# Swapping side chains on a minibinder for a mycobacterial TetR protein

The target, a TetR-family regulatory protein from Mycobacterium: MGFADASLETIVRNAGVTRGALYHHFADKTELFAAVFEQVEGEMAARMGDAVAAAGHGDPVEIMRLCAALWLDACADPEIQRIVLLEALAVLGWERWSAIGHRYNIGFVTALLTEAIESGSIPRQPIEATALTIMGALREATLYIARADDYHQARADAGVVMDRLLSALRTNAIG

The starting design, a 63-residue minibinder: MEELTDEEYRAVLLAYRFGLEGGDDPSEEERERIAEAVAELAKMPPSERPLSVRSFLRAMDAR

A model of the two together, with the target as the first chain:
Amino acid sequence: MGFADASLETIVRNAGVTRGALYHHFADKTELFAAVFEQVEGEMAARMGDAVAAAGHGDPVEIMRLCAALWLDACADPEIQRIVLLEALAVLGWERWSAIGHRYNIGFVTALLTEAIESGSIPRQPIEATALTIMGALREATLYIARADDYHQARADAGVVMDRLLSALRTNAIG
Amino acid sequence: MEELTDEEYRAVLLAYRFGLEGGDDPSEEERERIAEAVAELAKMPPSERPLSVRSFLRAMDAR
């Protein structure tokens, strides 16, 4: 290609669509990539929803730990890491990358925090600020994994840290 | 009449993801298998869909 021209030919061939339909739907390859990133974010959100339903227990802190682990596990996959974390930041920039992640996750995190506070598992605290702080910590853990030379060790280390941070939210964790 | 159906939209995104996951240029036979994998993945619910198109292709070939 032009890398772009060869990529587009392969995309339309593999998807069974016309080049015209592709161009009608996407103004440029940045918008196509943004849609791809949203698709992956949506798949992760759907997986988390199914995992929560399958778990069937009502401990919101453990559910948050499960969801964080699922997210970090996906980010340890080298093929996903290349697409979602490394290329996404370069193409979209930090602000758009983080805004898309926020859009797909904030409602879920907020619901879990609300339940945790109402059940007494977590002390009363500002829900929005807590949700954004947790999501920020998870986002930074994801970037830590993506930048590391040893992805598997970085995933393990990030997991330990995220487990401790989420467990520390519990009512009696400080005492 | 240039609109994508929902399935076609998902297929376009999946086909692009294959290109972003890297790897060597596929042979003609591999391209046909990739198109089959993209079509299969586009029909799957999001929660069941593997995040790696290449991993799904390998699993499909093993069957």

The binder's first helix lies along a largely hydrophobic patch that includes target I11, V17, L22, F26, L32 and V36. Its second helix meets target R13 and N14, and the following loop reaches a charged area around target E43, R47 and E79.

All structures and changes in binding here are computed predictions, with nothing measured. Each candidate is built on the current lead, the best design so far. Residues belong to the binder unless marked as the target's.

## E21Y, I34N and R58N

Q: What happens with one swap in each helix?

A: E21Y, I34N and R58N give a predicted loss. Y21 removes a negative charge near target E79 but gives up target I83. N34 only grazes target N14, where isoleucine sat snugly, and N58 loses a faint contact with target E79. Lost packing may outweigh the relief from repulsion.

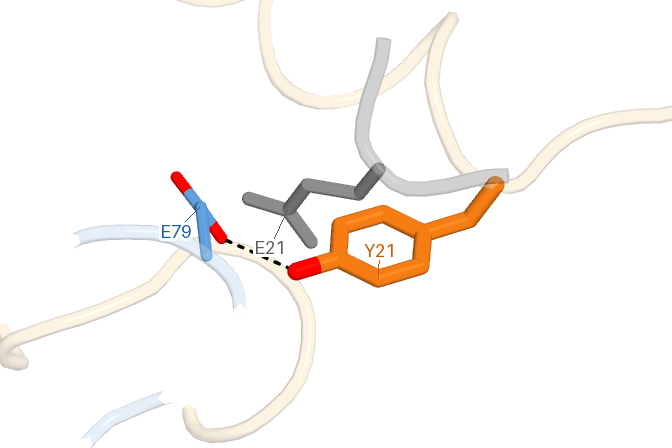
E21Y near target E79, with the old binder overlaid on the new pose, the old side chain gray, the new one orange and the target blue. The close-ups each come from a single predicted structure, whose polar contacts are dashed; the text goes by what most predictions agree on, which may be fewer bonds.

## G19L and P26R

Q: What about positions with no steady target contact?

A: A large predicted loss follows G19L and P26R. The binder cannot be placed confidently, so contacts offer no explanation. Glycine and proline both influence backbone shape, which may matter here.

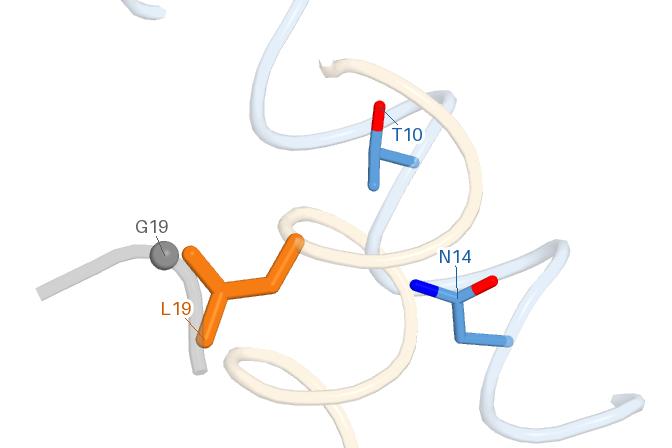
G19L overlaid on the earlier pose, near target T10 and N14.

## Y16W, E21F and I34L

Q: How does more aromatic bulk on the first helix fare?

A: Y16W and E21F, with I34L, produce a predicted loss. W16 keeps tyrosine's partners, target I11, L32, F33 and V36, and adds none. Meanwhile F21 lets go of target I83, and L34 of target N14.

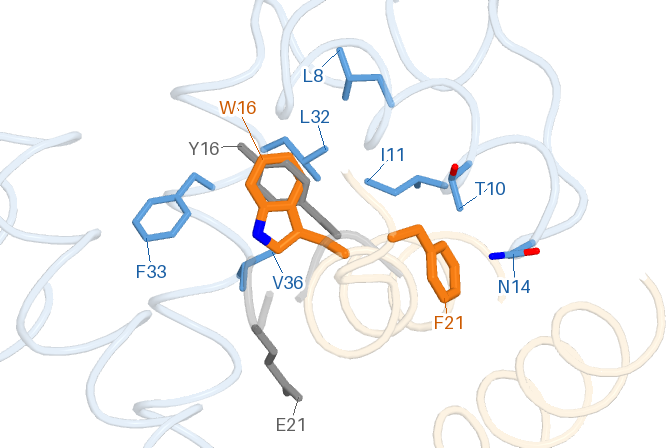
Y16W and E21F, with target I11, L32, F33 and V36.

## R31Y and V53M

Q: What do tyrosine in the second helix and methionine in the third do?

A: R31Y and V53M bring a predicted gain, and this candidate becomes the current lead. Y31 still leans on target R13 but no longer sets one positive charge beside another. Position 53, previously unengaged, makes a backbone hydrogen bond with target E79. Either swap could be responsible.

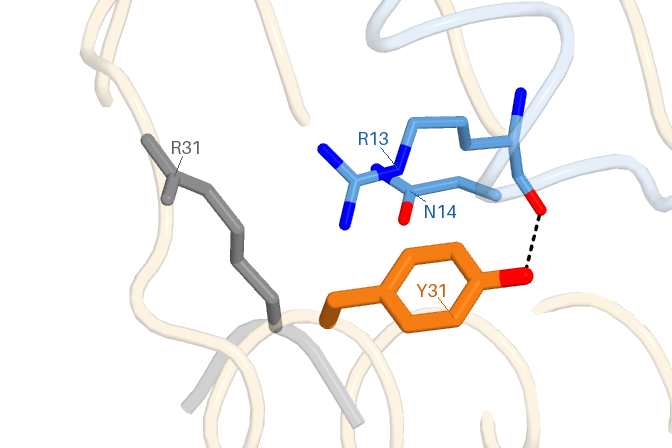
R31Y beside target R13 and N14.

## L13V, G19L and E21V

Q: How does the first helix respond to a new aliphatic pattern?

A: The result of L13V, G19L and E21V is a predicted gain, and all three carry forward. V13 keeps target A35, V36 and Q39 while releasing target F26. L19 rests against target S7, T10 and I11, where glycine offered almost no contact. V21 stays beside target E79 without repelling it. Added packing and reduced repulsion both plausibly help.

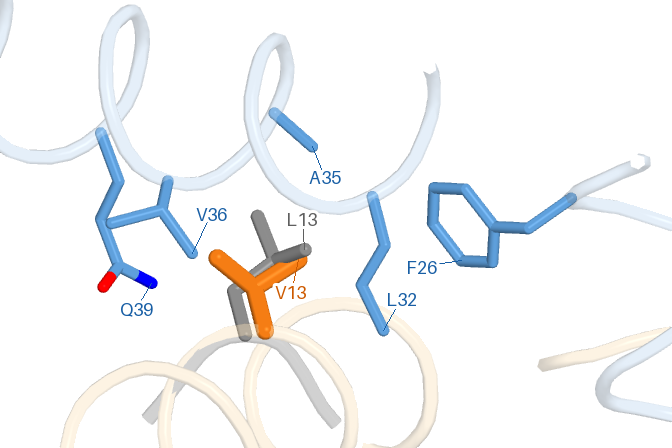
L13V among target F26, L32, A35, V36 and Q39.

## Y31F and V38I

Q: Do conservative swaps in the second helix matter?

A: Y31F and V38I cause a large predicted loss. Y31 had lain against target R13 and N14, hydrogen bonding to the former's backbone. F31 lacks the hydroxyl and holds no stable contact. I38 sits more firmly against target N14, apparently without compensating.

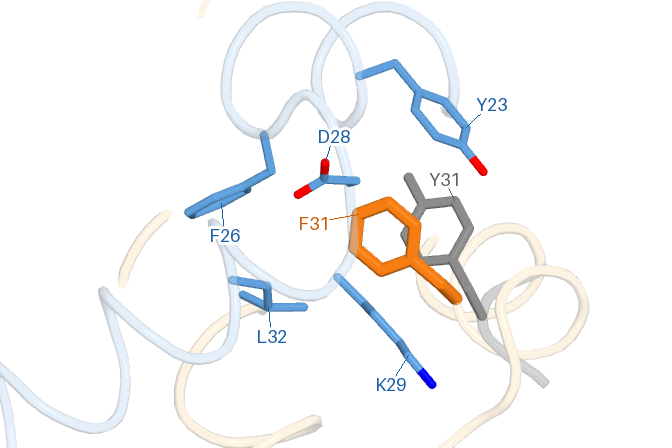
Y31F, with the old binder overlaid on the new pose and target Y23, F26, K29 and L32 drawn.

## G22L, P26R and L51A

Q: What if the end of the first helix changes along with two loops?

A: For G22L, P26R and L51A, the predicted loss is large. Position 22 remains out of contact, R26 loses proline's contact with target T10, and A51 reaches none of leucine's partners, target M44, R47 and I80.

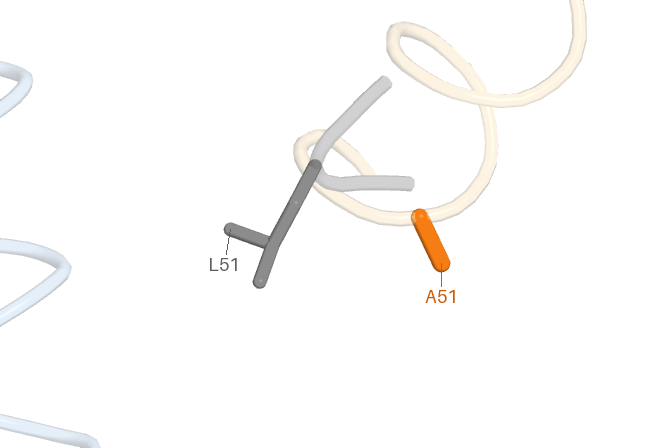
L51A, with the old binder overlaid on the new pose.

## G22L and L51A

Q: And the same swaps with P26 left in place?

A: G22L and L51A yield a predicted gain and join the current lead. L22 finds no partner and A51 keeps only target I80, so local contacts do not explain it. Farther away, M1 meets target H24, and E2 hydrogen bonds to target T18 and A21.

Only P26R separates this candidate from the previous one, so that swap accounts for the difference. Proline may hold its loop in a useful shape.

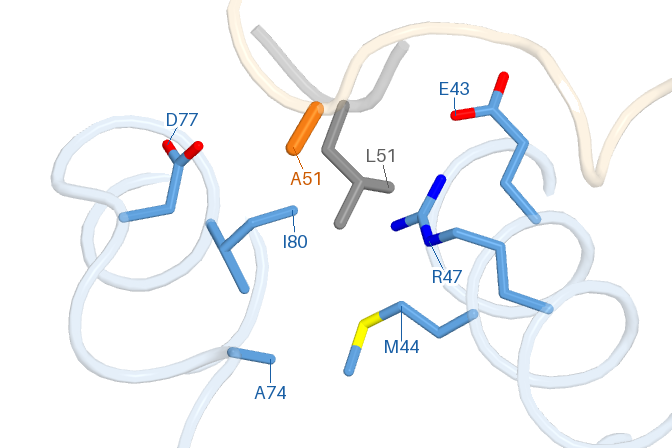
L51A with target E43, M44, R47 and I80.

## E2D, P46E and R54D

Q: How does a more acidic binder do?

A: E2D, P46E and R54D lead to a large predicted loss. The shorter D2 drops the hydrogen bonds to target T18 and A21. E46 leaves target E43, and D54 loses a backbone hydrogen bond with target E79. Both of those partners are acidic, so repulsion is a reasonable suspect.

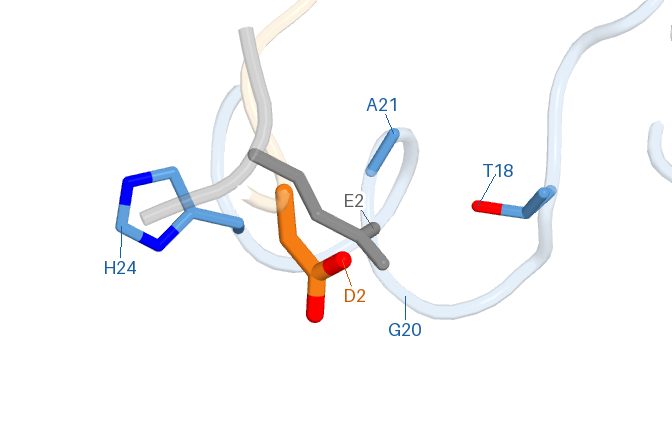
E2D near target T18, G20, A21 and H24.

## M1T and Y16W

Q: What comes of pairing tryptophan at 16 with a new first residue?

A: Together, M1T and Y16W incur a large predicted loss. T1 loses target H24, and neighboring E2 loosens its hold. W16 keeps target L32 and V36 but trades target L8 for K29, suggesting that the bigger ring sits differently.

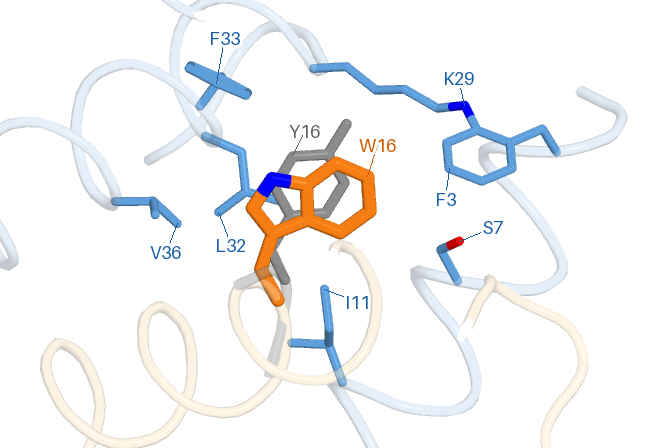
Y16W among target K29, L32, F33 and V36.

## Y31F, A35V and R49M

Q: What if the second helix and the loop after it become more hydrophobic?

A: Y31F, A35V and R49M come out as a large predicted loss. F31 retains its packing but not the hydrogen bond to target S7, while V35 adds target I11. M49 forfeits the salt bridge with target E43 and a backbone hydrogen bond with target R47. The extra packing seems a poor exchange for those polar bonds.

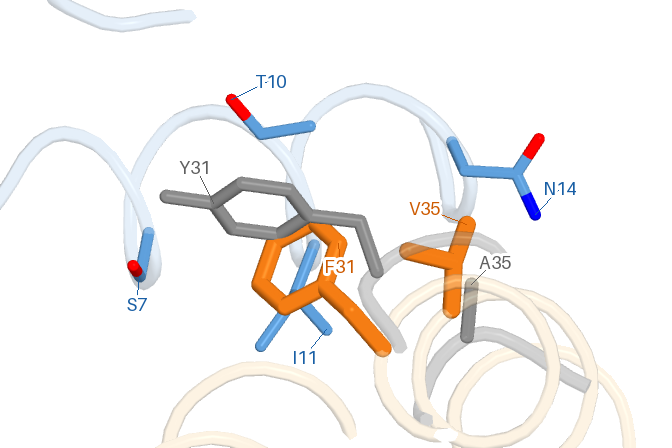
Y31F and A35V beside target S7, T10, I11 and N14.

## M1L and Y16L

Q: How does leucine fare at positions 1 and 16?

A: There is a large predicted loss with M1L and Y16L. L1 loses target H24, and L16 keeps target L32 and V36 but no longer reaches target L8. The whole binder shifts, perhaps because the original side chains help to seat it.

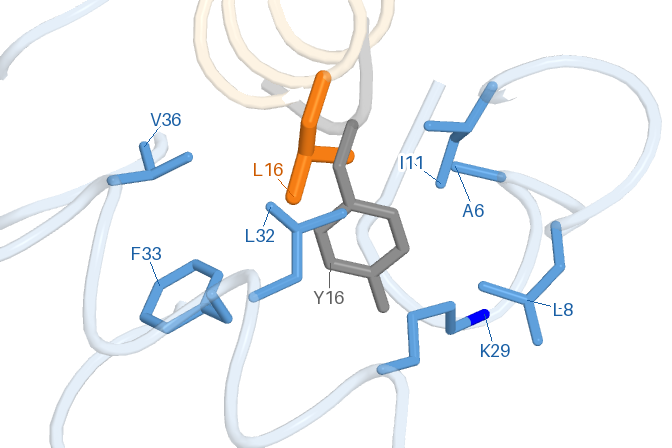
Y16L with target L8, I11, L32 and V36.

## V13L and L19E

Q: What does leucine at 13 do alongside an acid at 19?

A: V13L and L19E register a predicted loss. L13 touches the same partners as valine, target A35, V36 and Q39. The clearer change is at 19: leucine nestled against target S7, L8 and I11, whereas glutamate only skims the surface. A charge probably suits this partly hydrophobic spot poorly.

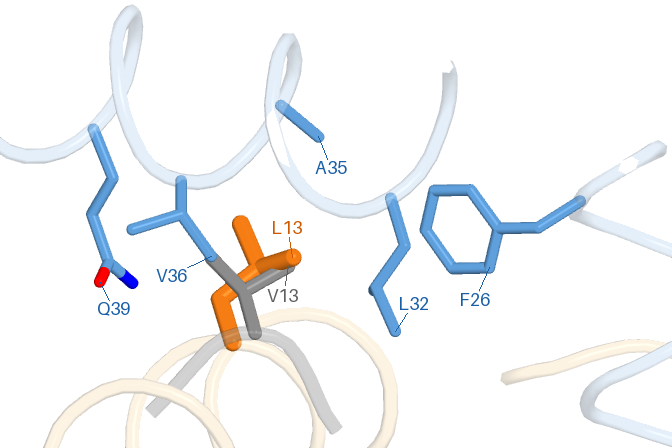
V13L among target F26, A35, V36 and Q39.

## Y9R and M53P

Q: What about arginine in the first helix and proline in the third?

A: Y9R and M53P amount to a large predicted loss. R9 keeps target F26 but loses target H25. P53 loses the backbone hydrogen bond with target E79, possibly because proline has no amide hydrogen to donate.

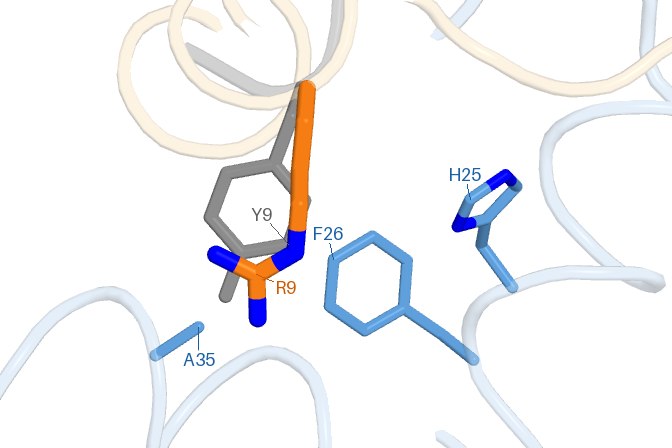
Y9R near target H25, F26 and A35.

## M1E and V13L

Q: How does leucine at 13 combine with an acidic first residue?

A: M1E and V13L show a predicted loss. E1 parts from target H24, while L13 again keeps valine's partners. As in the other V13L candidate, binder V12 slips from target V12 and F26 toward target A15, hinting that the larger neighbor nudges the helix.

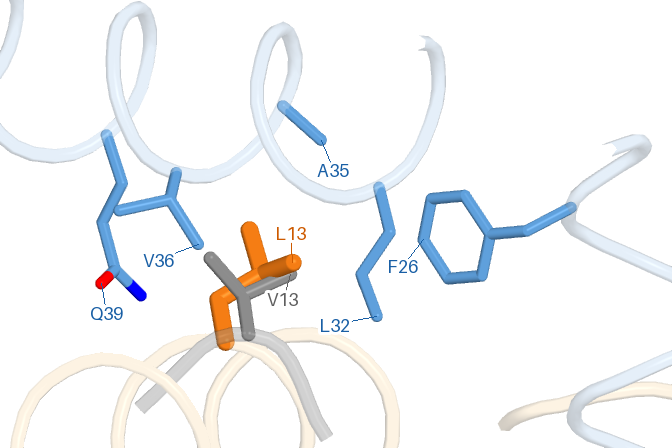
V13L with target F26, L32, A35 and V36.

## E2D, E3L and V12E

Q: What happens when the N-terminal loop changes and position 12 gains a charge?

A: A large predicted loss accompanies E2D, E3L and V12E. Neither D2 nor L3 holds the target, and the pose moves. Valine at 12 had fitted among target V12, V17, L22 and F26, but glutamate retains only target L22. Burying a charge there is probably costly.

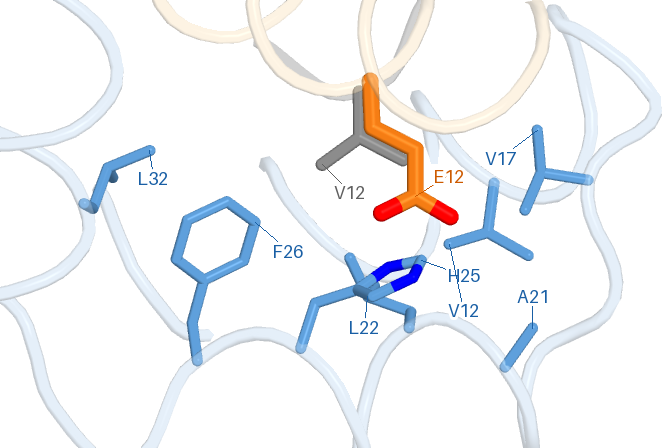
Binder V12E among target V12, V17, L22 and F26.

## E2V, Y16I and Y31T

Q: How do beta-branched side chains compare at these interface positions?

A: E2V, Y16I and Y31T make for a large predicted loss. V2 moves from target T18 and A21 to target H24 and H25. I16 keeps tyrosine's partners and adds target F3. The short T31 retains target T10 but loses target I11 and the hydrogen bond to target S7. The contacts implicate positions 2 and 31 more than 16.

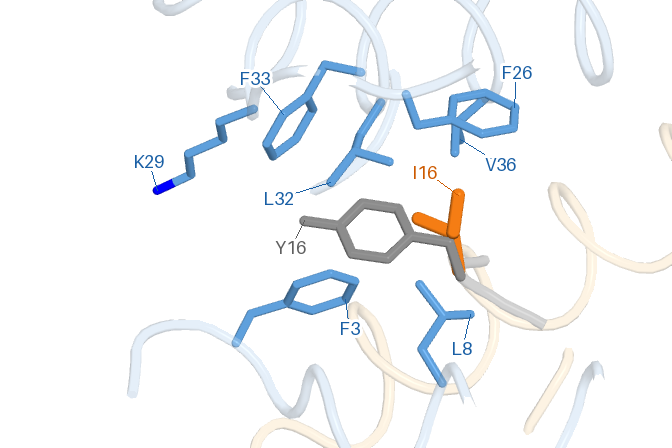
Y16I with target F3, L8, L32 and V36.

## V38W and P46T

Q: What does a big ring in the second helix do, paired with a loop threonine?

A: V38W and P46T return a large predicted loss. V38 had just brushed target I11, and P46 had rested on target E43. No reliable pose emerges, so crowding by tryptophan and a looser loop remain guesses.

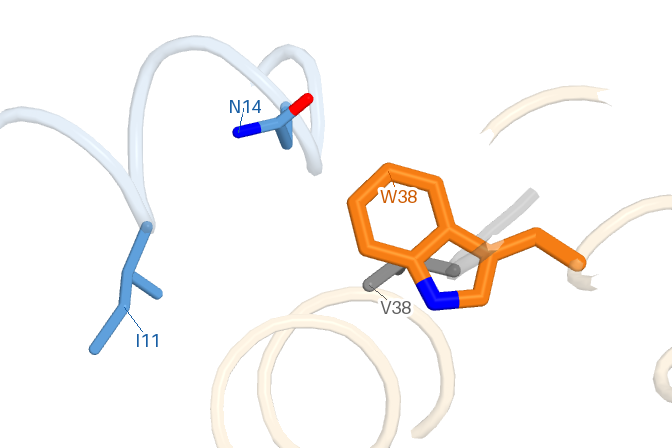
V38W near target I11 and N14.

## What this target wants from a binder

The best design carries L13V, G19L, E21V, G22L, R31Y, L51A and V53M. It shows a large predicted gain over the start, with a confidently modelled interface.

Its sequence: MEELTDEEYRAVVLAYRFLLVLGDDPSEEEYERIAEAVAELAKMPPSERPASMRSFLRAMDAR

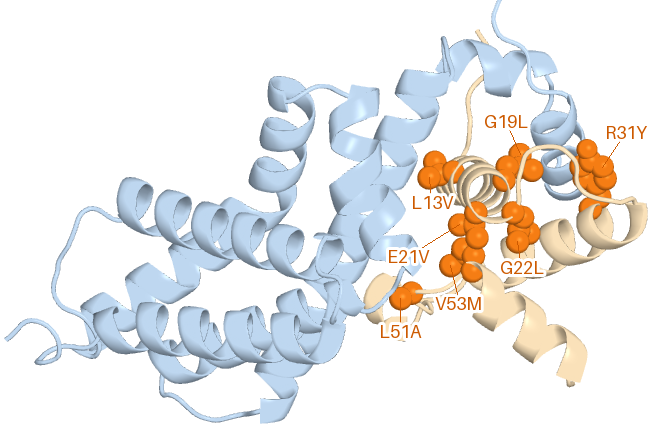
The final complex, with the target pale blue, the binder pale orange and side chains that differ from the start as orange spheres.

The predictions favor a hydrophobic face on the first helix: V12 and V13 against the central patch, Y9 on target H25 and F26, Y16 spanning target L8, L32 and V36, and L19 and L20 extending the contact. They also favor avoiding like charges, with valine at 21 beside target E79 and tyrosine replacing arginine at 31, where it offers both a ring and a hydrogen bond.

Polar contacts surround this core. E2 hydrogen bonds to target T18 and A21, R17 and R49 form salt bridges with target E43, and positions 52 to 54 hydrogen bond to target E79.

The clearest swap to avoid is P26R. The predictions also disfavor candidates with acids at 12, 19, 46 or 54, proline at 53, tryptophan at 38, or replacements for M1, E2, Y9, Y16, Y31 or R49. Those swaps all come in combinations, so each one's share remains an inference.